User: The target is the ATP-dependent Clp protease proteolytic subunit from Caldanaerobacter subterraneus subsp. tengcongensis: MSLVPIVVEQTNRGERAYDIFSRLLKDRIVFLGDEINDTTASLVIAQMLFLEAEDPDKDIWLYINSPGGSITAGLAIYDTMQYIKPDVVTLCVGMAASMAAFLLAAGAKGKRFALPNSEIMIHQPWGGMQGQATDIKIHAERLLRLRDKLERILSENTGQPLEKIKADMERDYFMTAEEAKTYGIIDDILVRHKK

The starting design is a 73-residue minibinder: QDIDEIIKQRIFFRSLITLYQAQGLIERFSDSEIEELVDKFSRSGDYRDAVKEAFKNNDIEGFRKILKALRSQ

Predicted complex (target, then binder):
């Protein structure tokens, strides 16, 4: 369990103490900084819905530094990003791999970013299971259907042909921020140009 | 009555239950108990602002009180 620092801010009515993520949330920043699972997805989803309720017309920023994780948890985040009214701006900080790269590409068009030294990686979903042969077959077929869905969505979001997506995702496909921009995962790289 | 808003409120409330259970901050509920709580939350509407405020302020005890009130309906 990581420590969550407390931040103190001066307001009109005196000092207020926040955990750092509550303070970032006030600026409409949601941080996906860990493996994607039901818990981290529930937090991201709750934060996005909270922010929409606060102001449905202002952008929400999703900062991503994640190795990926659960396909279904990631799709729940993805679906929420598409369902809410505000644009979701995605920004890769450090790494966006697997389902995290999928979410990076799922940001609002023209609003998908990475910092210059970010690493982006795509690959087909993987998994394993144990059990009776029939159950293994059911789960394998489900995984293949999920793979097909993810490939089609990524093809749409990058503008790359489906056959290229399928080929590139067959193995781990690593990209620099510049390569991810050319690929169509992000729209721009954020740099500071002085001082 | 906006159907999209009702759906978003249900998703929001369910997401908080999932999150707080995983963190050990509330008791664990069965799937059927969660569905009942979500239905009561969305039907009533009375706790919408209170749940939002509890989340905003990280007020877990306030959230627990809301759960208790919904269960007693």
């Amino acid at each position: 369990m990581s420590l969550v620092p407390i931040v103190v801010e001066q307001t009109n009515r005196g000092e207020r103490a926040y955990d750092i993520f509550s303070r970032l949330l006030k600026d409409r920043i949601v941080f996906l900084g860990d493996e994607i699972n039901d818990t981290t997805a529930s937090l991201v989803i709750a934060q996005m819905l909270f922010l929409e309720a606060e102001d449905p017309d202002k952008d929400i920023w999703l900062y991503i530094n994640s190795p990926g994780g659960s396909i279904t948890a990631g799709l729940a985040i993805y679906d929420t990003m598409q369902y809410i009214k505000p644009d979701v701006v995605t920004l890769c900080v450090g790494m966006a791999a697997s389902m995290a790269a999928f979410l990076l590409a799922a940001g609002a068009k023209g609003k998908r970013f990475a910092l210059p030294n970010s690493e982006i990686m795509i690959h087909q979903p993987w998994g394993g299971m144990q059990g009776q042969a029939t159950d293994i077959k059911i789960h394998a077929e489900r995984l293949l259907r999920l793979r097909d869905k993810l490939e089609r969505i990524l093809s749409e979001n990058t503008g790359q042909p489906l056959e290229k997506i399928k080929a590139d995702m067959e193995r781990d496909y690593f990209m620099t921020a510049e390569e991810a921009k050319t690929y169509g995962i992000i729209d721009d790289i954020l740099v500071r140009h002085k001082k | 009555q906006d159907i999209d808003e009702i759906i978003k409120q249900r998703i929001f409330f369910r997401s908080l239950i999932t999150l707080y259970q995983a963190q050990g901050l509330i008791e664990r509920f069965s799937d059927s108990e969660i569905e009942e709580l979500v239905d009561k939350f969305s039907r009533s509407g009375d706790y919408r602002d209170a749940v939002k405020e509890a989340f905003k302020n990280n007020d877990i005890e306030g959230f627990r009180k809301i759960l208790k009130a919904l269960r007693s309906q």

Where do they meet?

Model: On a mostly helical patch of the target. All structures and binding effects here, however plausible, are computed rather than measured. The binder's first helix runs from target Y83 and E52, past L49 and A46, to S42, L43 and T39. Its third helix places K52, F55 and K56 against target F50. Each step is compared with the baseline, the best design so far.

User: Is complex formation favoured or disfavoured by S15→N?

Model: Strongly disfavoured, the prediction says. Binder S15, in the first helix, rests against target S42, and with asparagine no reliable pose emerges. The longer side chain may be hard to fit in these surroundings.

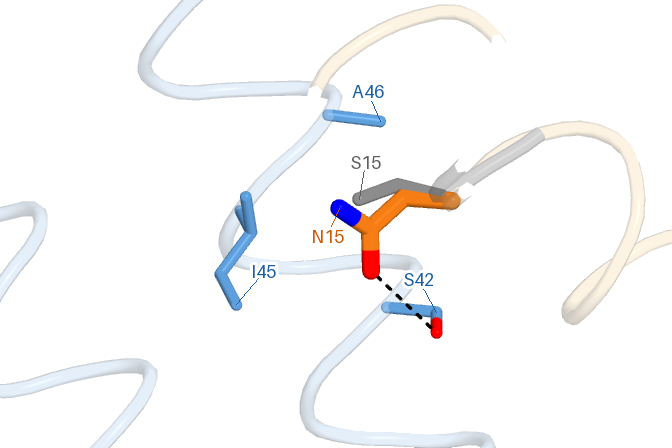
S15→N is shown with the old side chain in gray, the new in orange, and target S42, I45 and A46 in blue. Throughout, dashed lines are the polar contacts of just the one model drawn; the text counts only contacts that most of the models share.

User: Does S15→W impair binding?

Model: Yes, predicted binding is severely impaired. The binder has no convincing placement, plausibly because a bulky indole cannot occupy the space serine takes beside target S42.

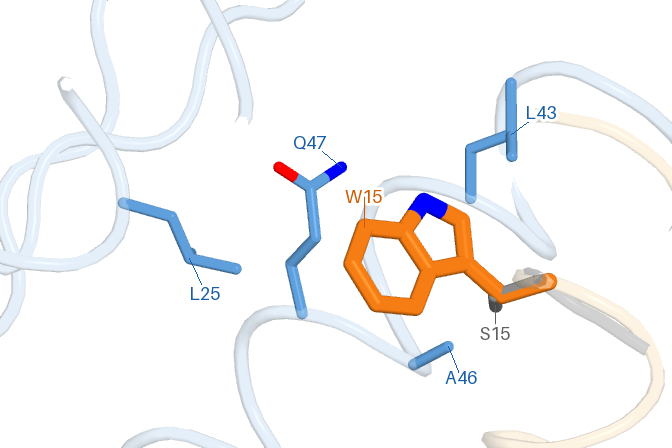
S15→W appears near target L25, L43, A46 and Q47, with the old binder laid onto the new pose.

User: How does a variant with I11→L, T18→I, L19→A and S72→N fare?

Model: About equally in the prediction, so the baseline stays. Binder L11 keeps target L49 and adds I45, I18 keeps target S42 and adds D38, and A19 still meets target L43. Position 72, in the fourth helix, stays off the interface. The salt bridge to target E54 passes from binder K52 to K56, so contacts shift without a net gain.

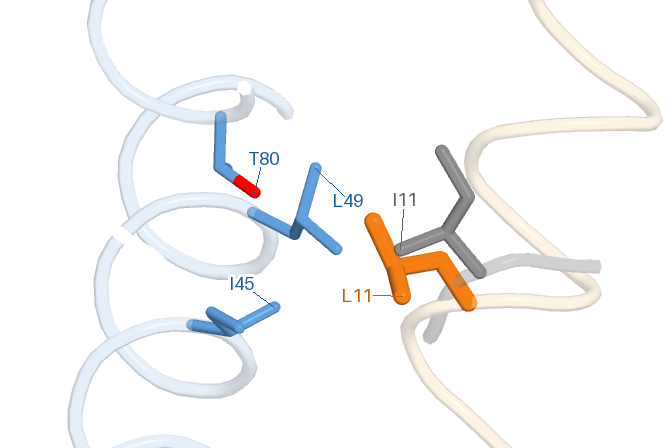
I11→L is shown with target I45, L49 and T80.

User: Where does F55→N stand relative to the baseline?

Model: Far behind in modelled binding. Binder F55 lies against target A46, Q47 and F50, whereas the variant finds no dependable pose. A small polar amide probably cannot replace the ring's broad nonpolar surface.

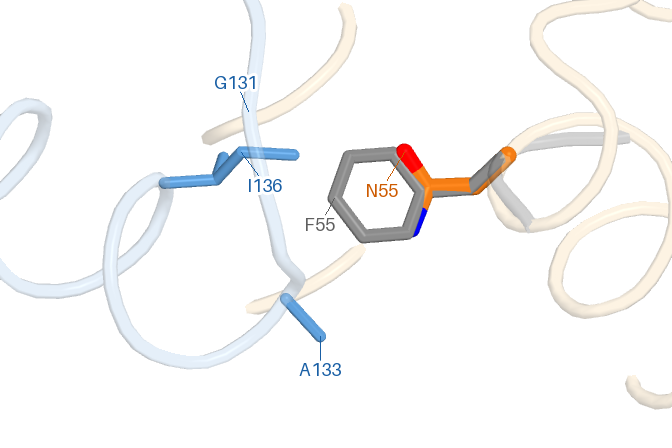
F55→N appears near target G131, A133 and I136, with the old binder overlaid on the new pose.

User: What is the expected affinity change for S15→V, L19→S, F55→T and N58→T together?

Model: A large predicted decrease. In the baseline, binder S15 and L19 meet target S42 and L43, F55 lies by target F50, and loop residue N58 grazes target D19. The variant cannot be placed with confidence. Losing F55 is a likely contributor, given the previous step, but the effects cannot be separated.

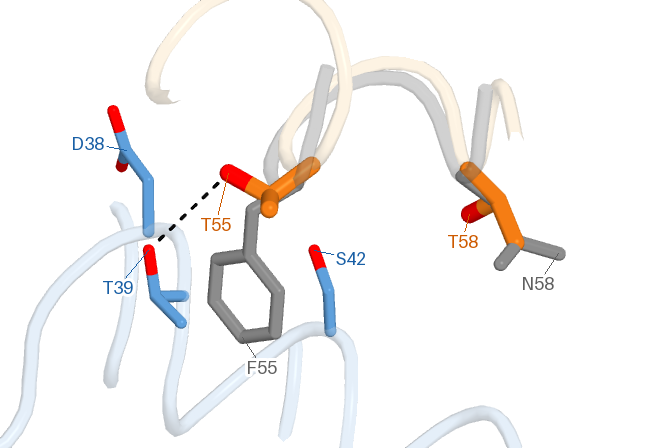
F55→T and N58→T appear near target D38, T39 and S42, with the old binder laid onto the new pose.

User: Does K8→M favour or disfavour the complex?

Model: It is predicted to disfavour it heavily. Binder K8, in the first helix, lies along target L49 and Y83 and forms a salt bridge with E52. Methionine offers a similarly long chain without the charge, and gives no reliable pose, which suggests that the charge matters.

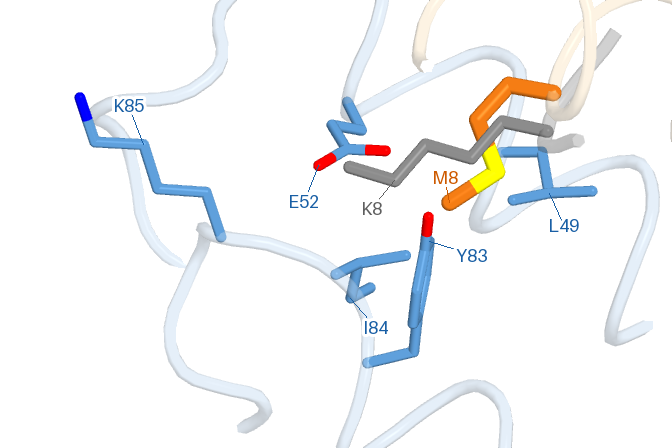
K8→M is shown with target L49, E52, Y83, I84 and K85.

User: Does N58→I impair binding?

Model: No, it improves predicted binding and becomes the baseline. Where asparagine only brushes target D19, isoleucine settles against target Y18 and F21, and binder F55 also gains target F21 and L43. A branched hydrocarbon plausibly suits those aromatic neighbours better than an amide does.

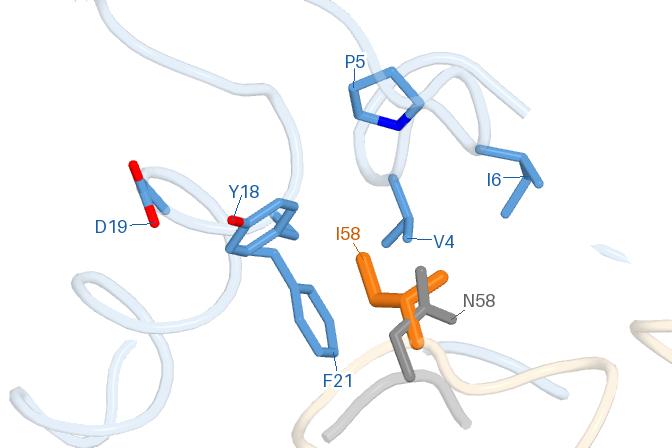
N58→I is shown with target V4, P5, I6, Y18, D19 and F21.

User: How does the combination of E5→T, S15→N, L19→A and A22→G fare?

Model: It is predicted to fare better, and all four substitutions are carried forward. Binder N15 hydrogen-bonds to target S42, which serine only rests against, and reaches I45. A19 keeps target L43 and adds S42, G22 loosens the contact with target T39, and position 5 has no steady partner either way. Elsewhere, binder F55 trades target L43 for L25, I58 trades target Y18 for D19, and K56 gains a backbone hydrogen bond with target S22.

S15→N alone does very poorly in the starting design, so context matters. Smaller residues at 19 and 22 may let the helix accommodate it, though I58 is also present now and no single substitution earns the credit.

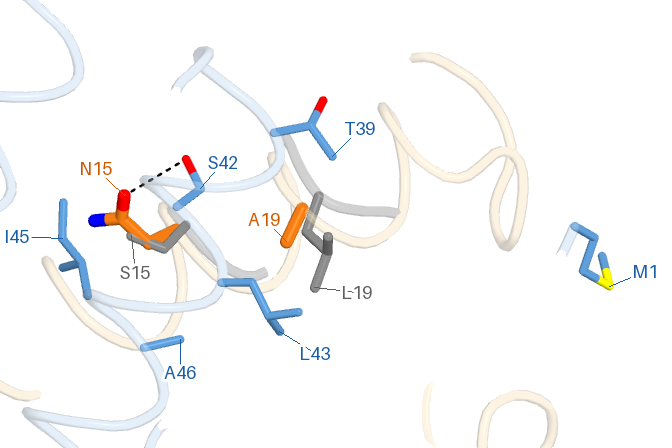
L19→A and S15→N are shown with target M1, T39, S42, L43, I45 and A46.

User: Where does A19→L stand against this baseline?

Model: Behind it in predicted binding. Leucine keeps target L43 but exchanges S42 for V4. Across the interface, binder F55 loses target L25, I58 loses target D19, and K56 loses its hydrogen bond with target S22. The extra bulk seems to shift how the whole binder sits.

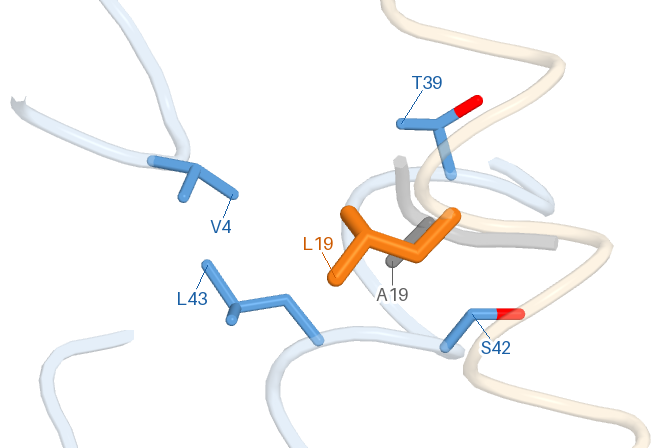
A19→L is shown with target V4, T39, S42 and L43.

User: What affinity change is expected from T18→H, L25→W, F55→R and I58→S?

Model: A steep drop is expected. Beforehand, binder T18 meets target S42, F55 meets target L25, A46, Q47 and F50, and I58 meets target D19, while the binder's own L25, in a loop, has no steady partner. Afterwards there is no trustworthy pose. Charged arginine in the largely nonpolar site of F55 is one plausible cause, though it is not isolated.

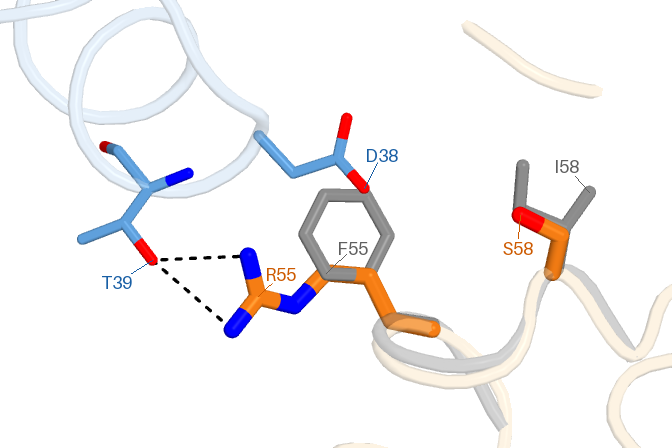
F55→R and I58→S appear near target D38 and T39, with the old binder overlaid on the new pose.

User: Is complex formation favoured or disfavoured by A19→M?

Model: Disfavoured, as modelled, so alanine stays. Methionine still touches target S42 and L43, and binder Q23 and L25 reach target V7. Yet the contacts with target L25, S22 and D19 vanish, just as with leucine. That shared pattern suggests position 19 needs to be small in this baseline.

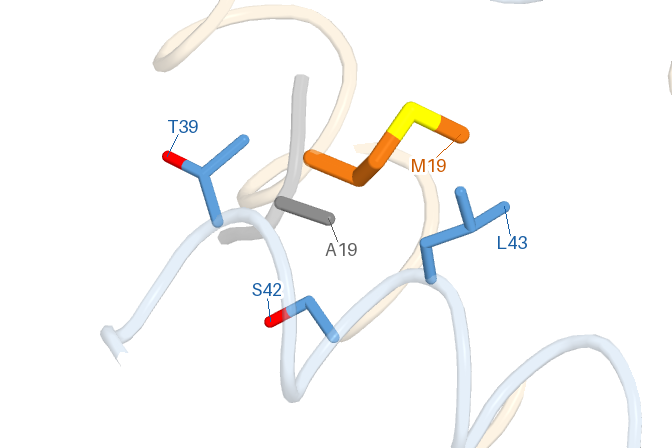
A19→M is shown with target T39, S42 and L43.

User: Does G45→P impair binding?

Model: No, predicted binding is left intact, and the baseline is unchanged. Neither residue at this third-helix position makes steady contact with the target, and binder I58 merely moves from target D19 to Y18. Proline often disrupts helices, but appears tolerated here.

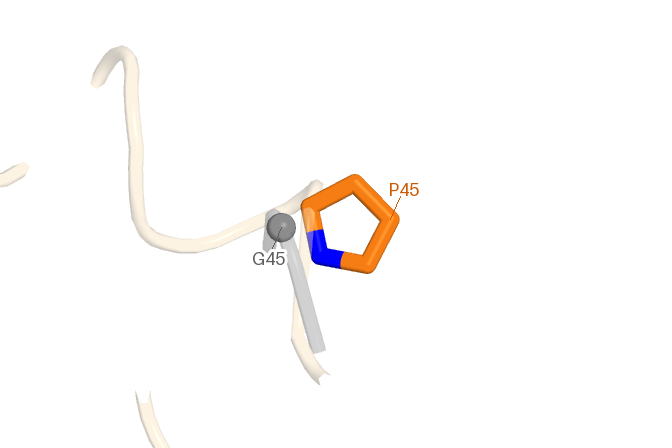
G45→P is shown with no target residue close enough to draw.

User: How does I11→L fare on its own?

Model: Better, according to the prediction, and it joins the baseline. Isoleucine in the first helix sits against target L49, whereas leucine only skims L49 and Y83, and binder I58 loses target D19. These contacts do not explain the gain. Leucine generally suits helices better than isoleucine, which might contribute.

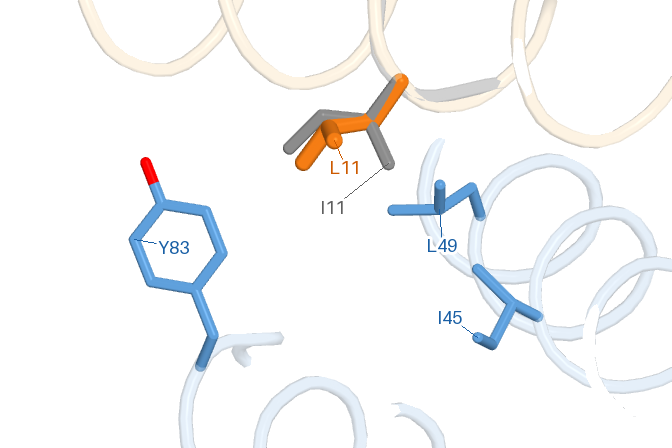
I11→L is shown with target I45, L49 and Y83.

User: Where does a variant with K8→Y, N15→H, T18→A and A19→K stand?

Model: Far behind the baseline in computed binding. It replaces the binder residues that supply the salt bridge to target E52, the hydrogen bond to S42 and the packing around S42 and L43, and no credible pose remains. Earlier steps make both the lost charge at 8 and the bulk at 19 suspects.

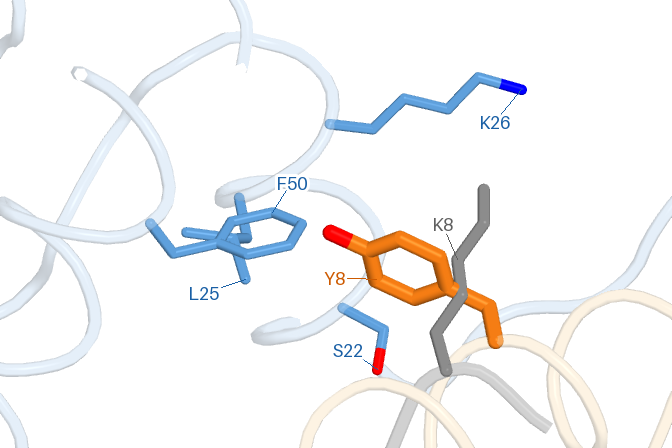
K8→Y appears near target S22, L25, K26 and F50, with the old binder laid onto the new pose.

User: What is the expected affinity change for R48→Y?

Model: None to speak of is predicted, so arginine stays. Binder R48, in the third helix, has no steady partner, and tyrosine only grazes target A53. Binder D4 gains packing against target Y83 while F55 loses target A46. Position 48 seems too peripheral to matter much.

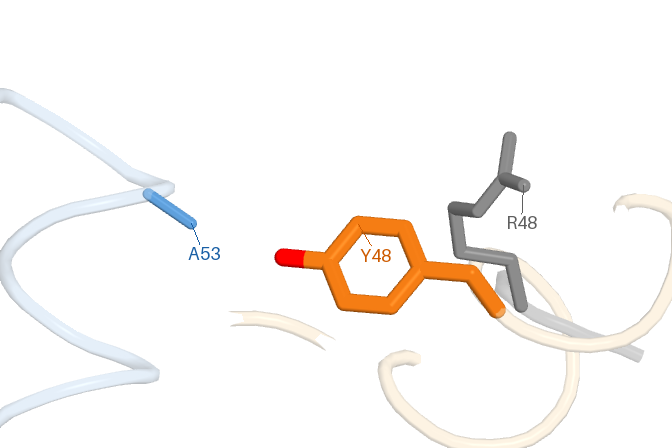
R48→Y is shown with target A53.

User: Is the complex favoured or disfavoured by T18→I?

Model: Neither, in the prediction, and threonine is retained. Both side chains lie against target S42. They share a branched shape, so the threonine hydroxyl appears dispensable.

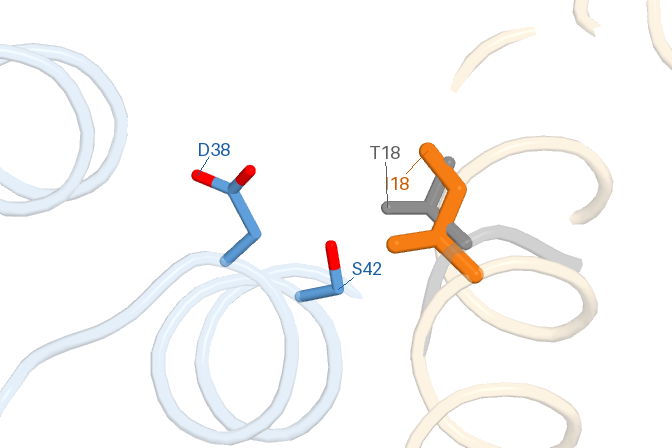
T18→I is shown with target D38 and S42.

User: Does I58→G impair binding?

Model: No, modelled binding is about the same, and the baseline keeps isoleucine. By now binder I58 has no steady target contact, and glycine just brushes target D19 and S22. Binder N57 gains a hydrogen bond to target R16, perhaps offset by K56 approaching the like-charged target K26. A side chain that helps at one step can matter little once others change.

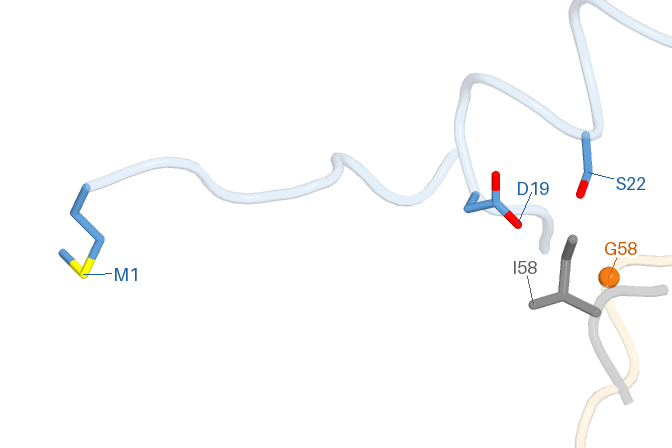
I58→G is shown with target M1, D19 and S22.

User: How does a variant with D4→W, T18→L, G22→Y and L25→M fare?

Model: Far worse, by prediction. In the baseline, binder D4 hydrogen-bonds to target Y83, T18 meets target S42, G22 skims target T39, and L25 has no steady contact. The variant has no reliable placement. Losing the aspartate's bond or crowding T39 with tyrosine could be responsible, but neither is tested alone.

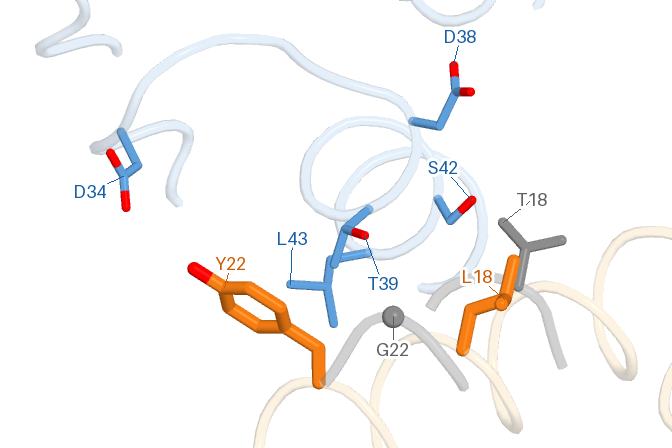
T18→L and G22→Y are shown with target D34, D38, T39, S42 and L43.

User: Which design is best overall?

Model: The one carrying E5→T, I11→L, S15→N, L19→A, A22→G and N58→I, which has a confidently modelled interface and is predicted to bind far better than the start: QDIDTIIKQRLFFRNLITAYQGQGLIERFSDSEIEELVDKFSRSGDYRDAVKEAFKNIDIEGFRKILKALRSQ

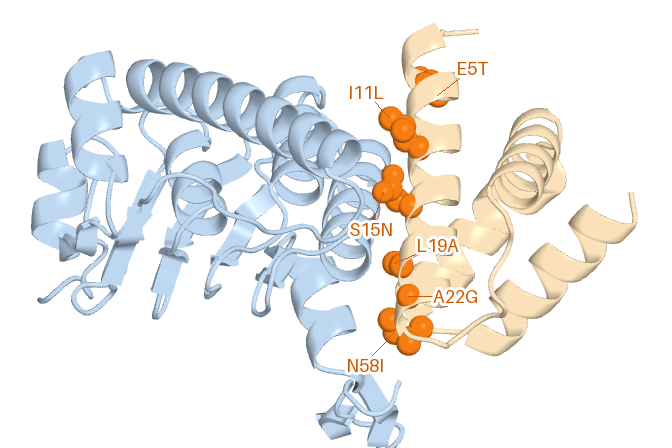
The whole final complex shows the target in pale blue and the binder in pale orange, with side chains that differ from the start as orange spheres.

User: What does this target want from a binder?

Model: The predictions favour a long, positively charged side chain at binder position 8, beside target E52, and an aromatic ring at 55, against target A46, Q47 and F50. Around these, binder D4 and I7 meet target Y83, F12 covers target A46 and L49, and K52 and K56 lie against target F50, though none of those is varied alone.

Near target S42 and L43, the predictions favour a small residue at 19, with a hydrogen-bonding asparagine at 15 that succeeds only in designs also carrying T5, A19 and G22. Leucine is preferred at 11. Isoleucine at 58 helps initially but later proves dispensable, and positions 18, 45 and 48 tolerate the single substitutions tried. The predictions argue against removing the charge at 8, putting a polar residue at 55, or adding bulk with tryptophan at 15 or leucine or methionine at 19.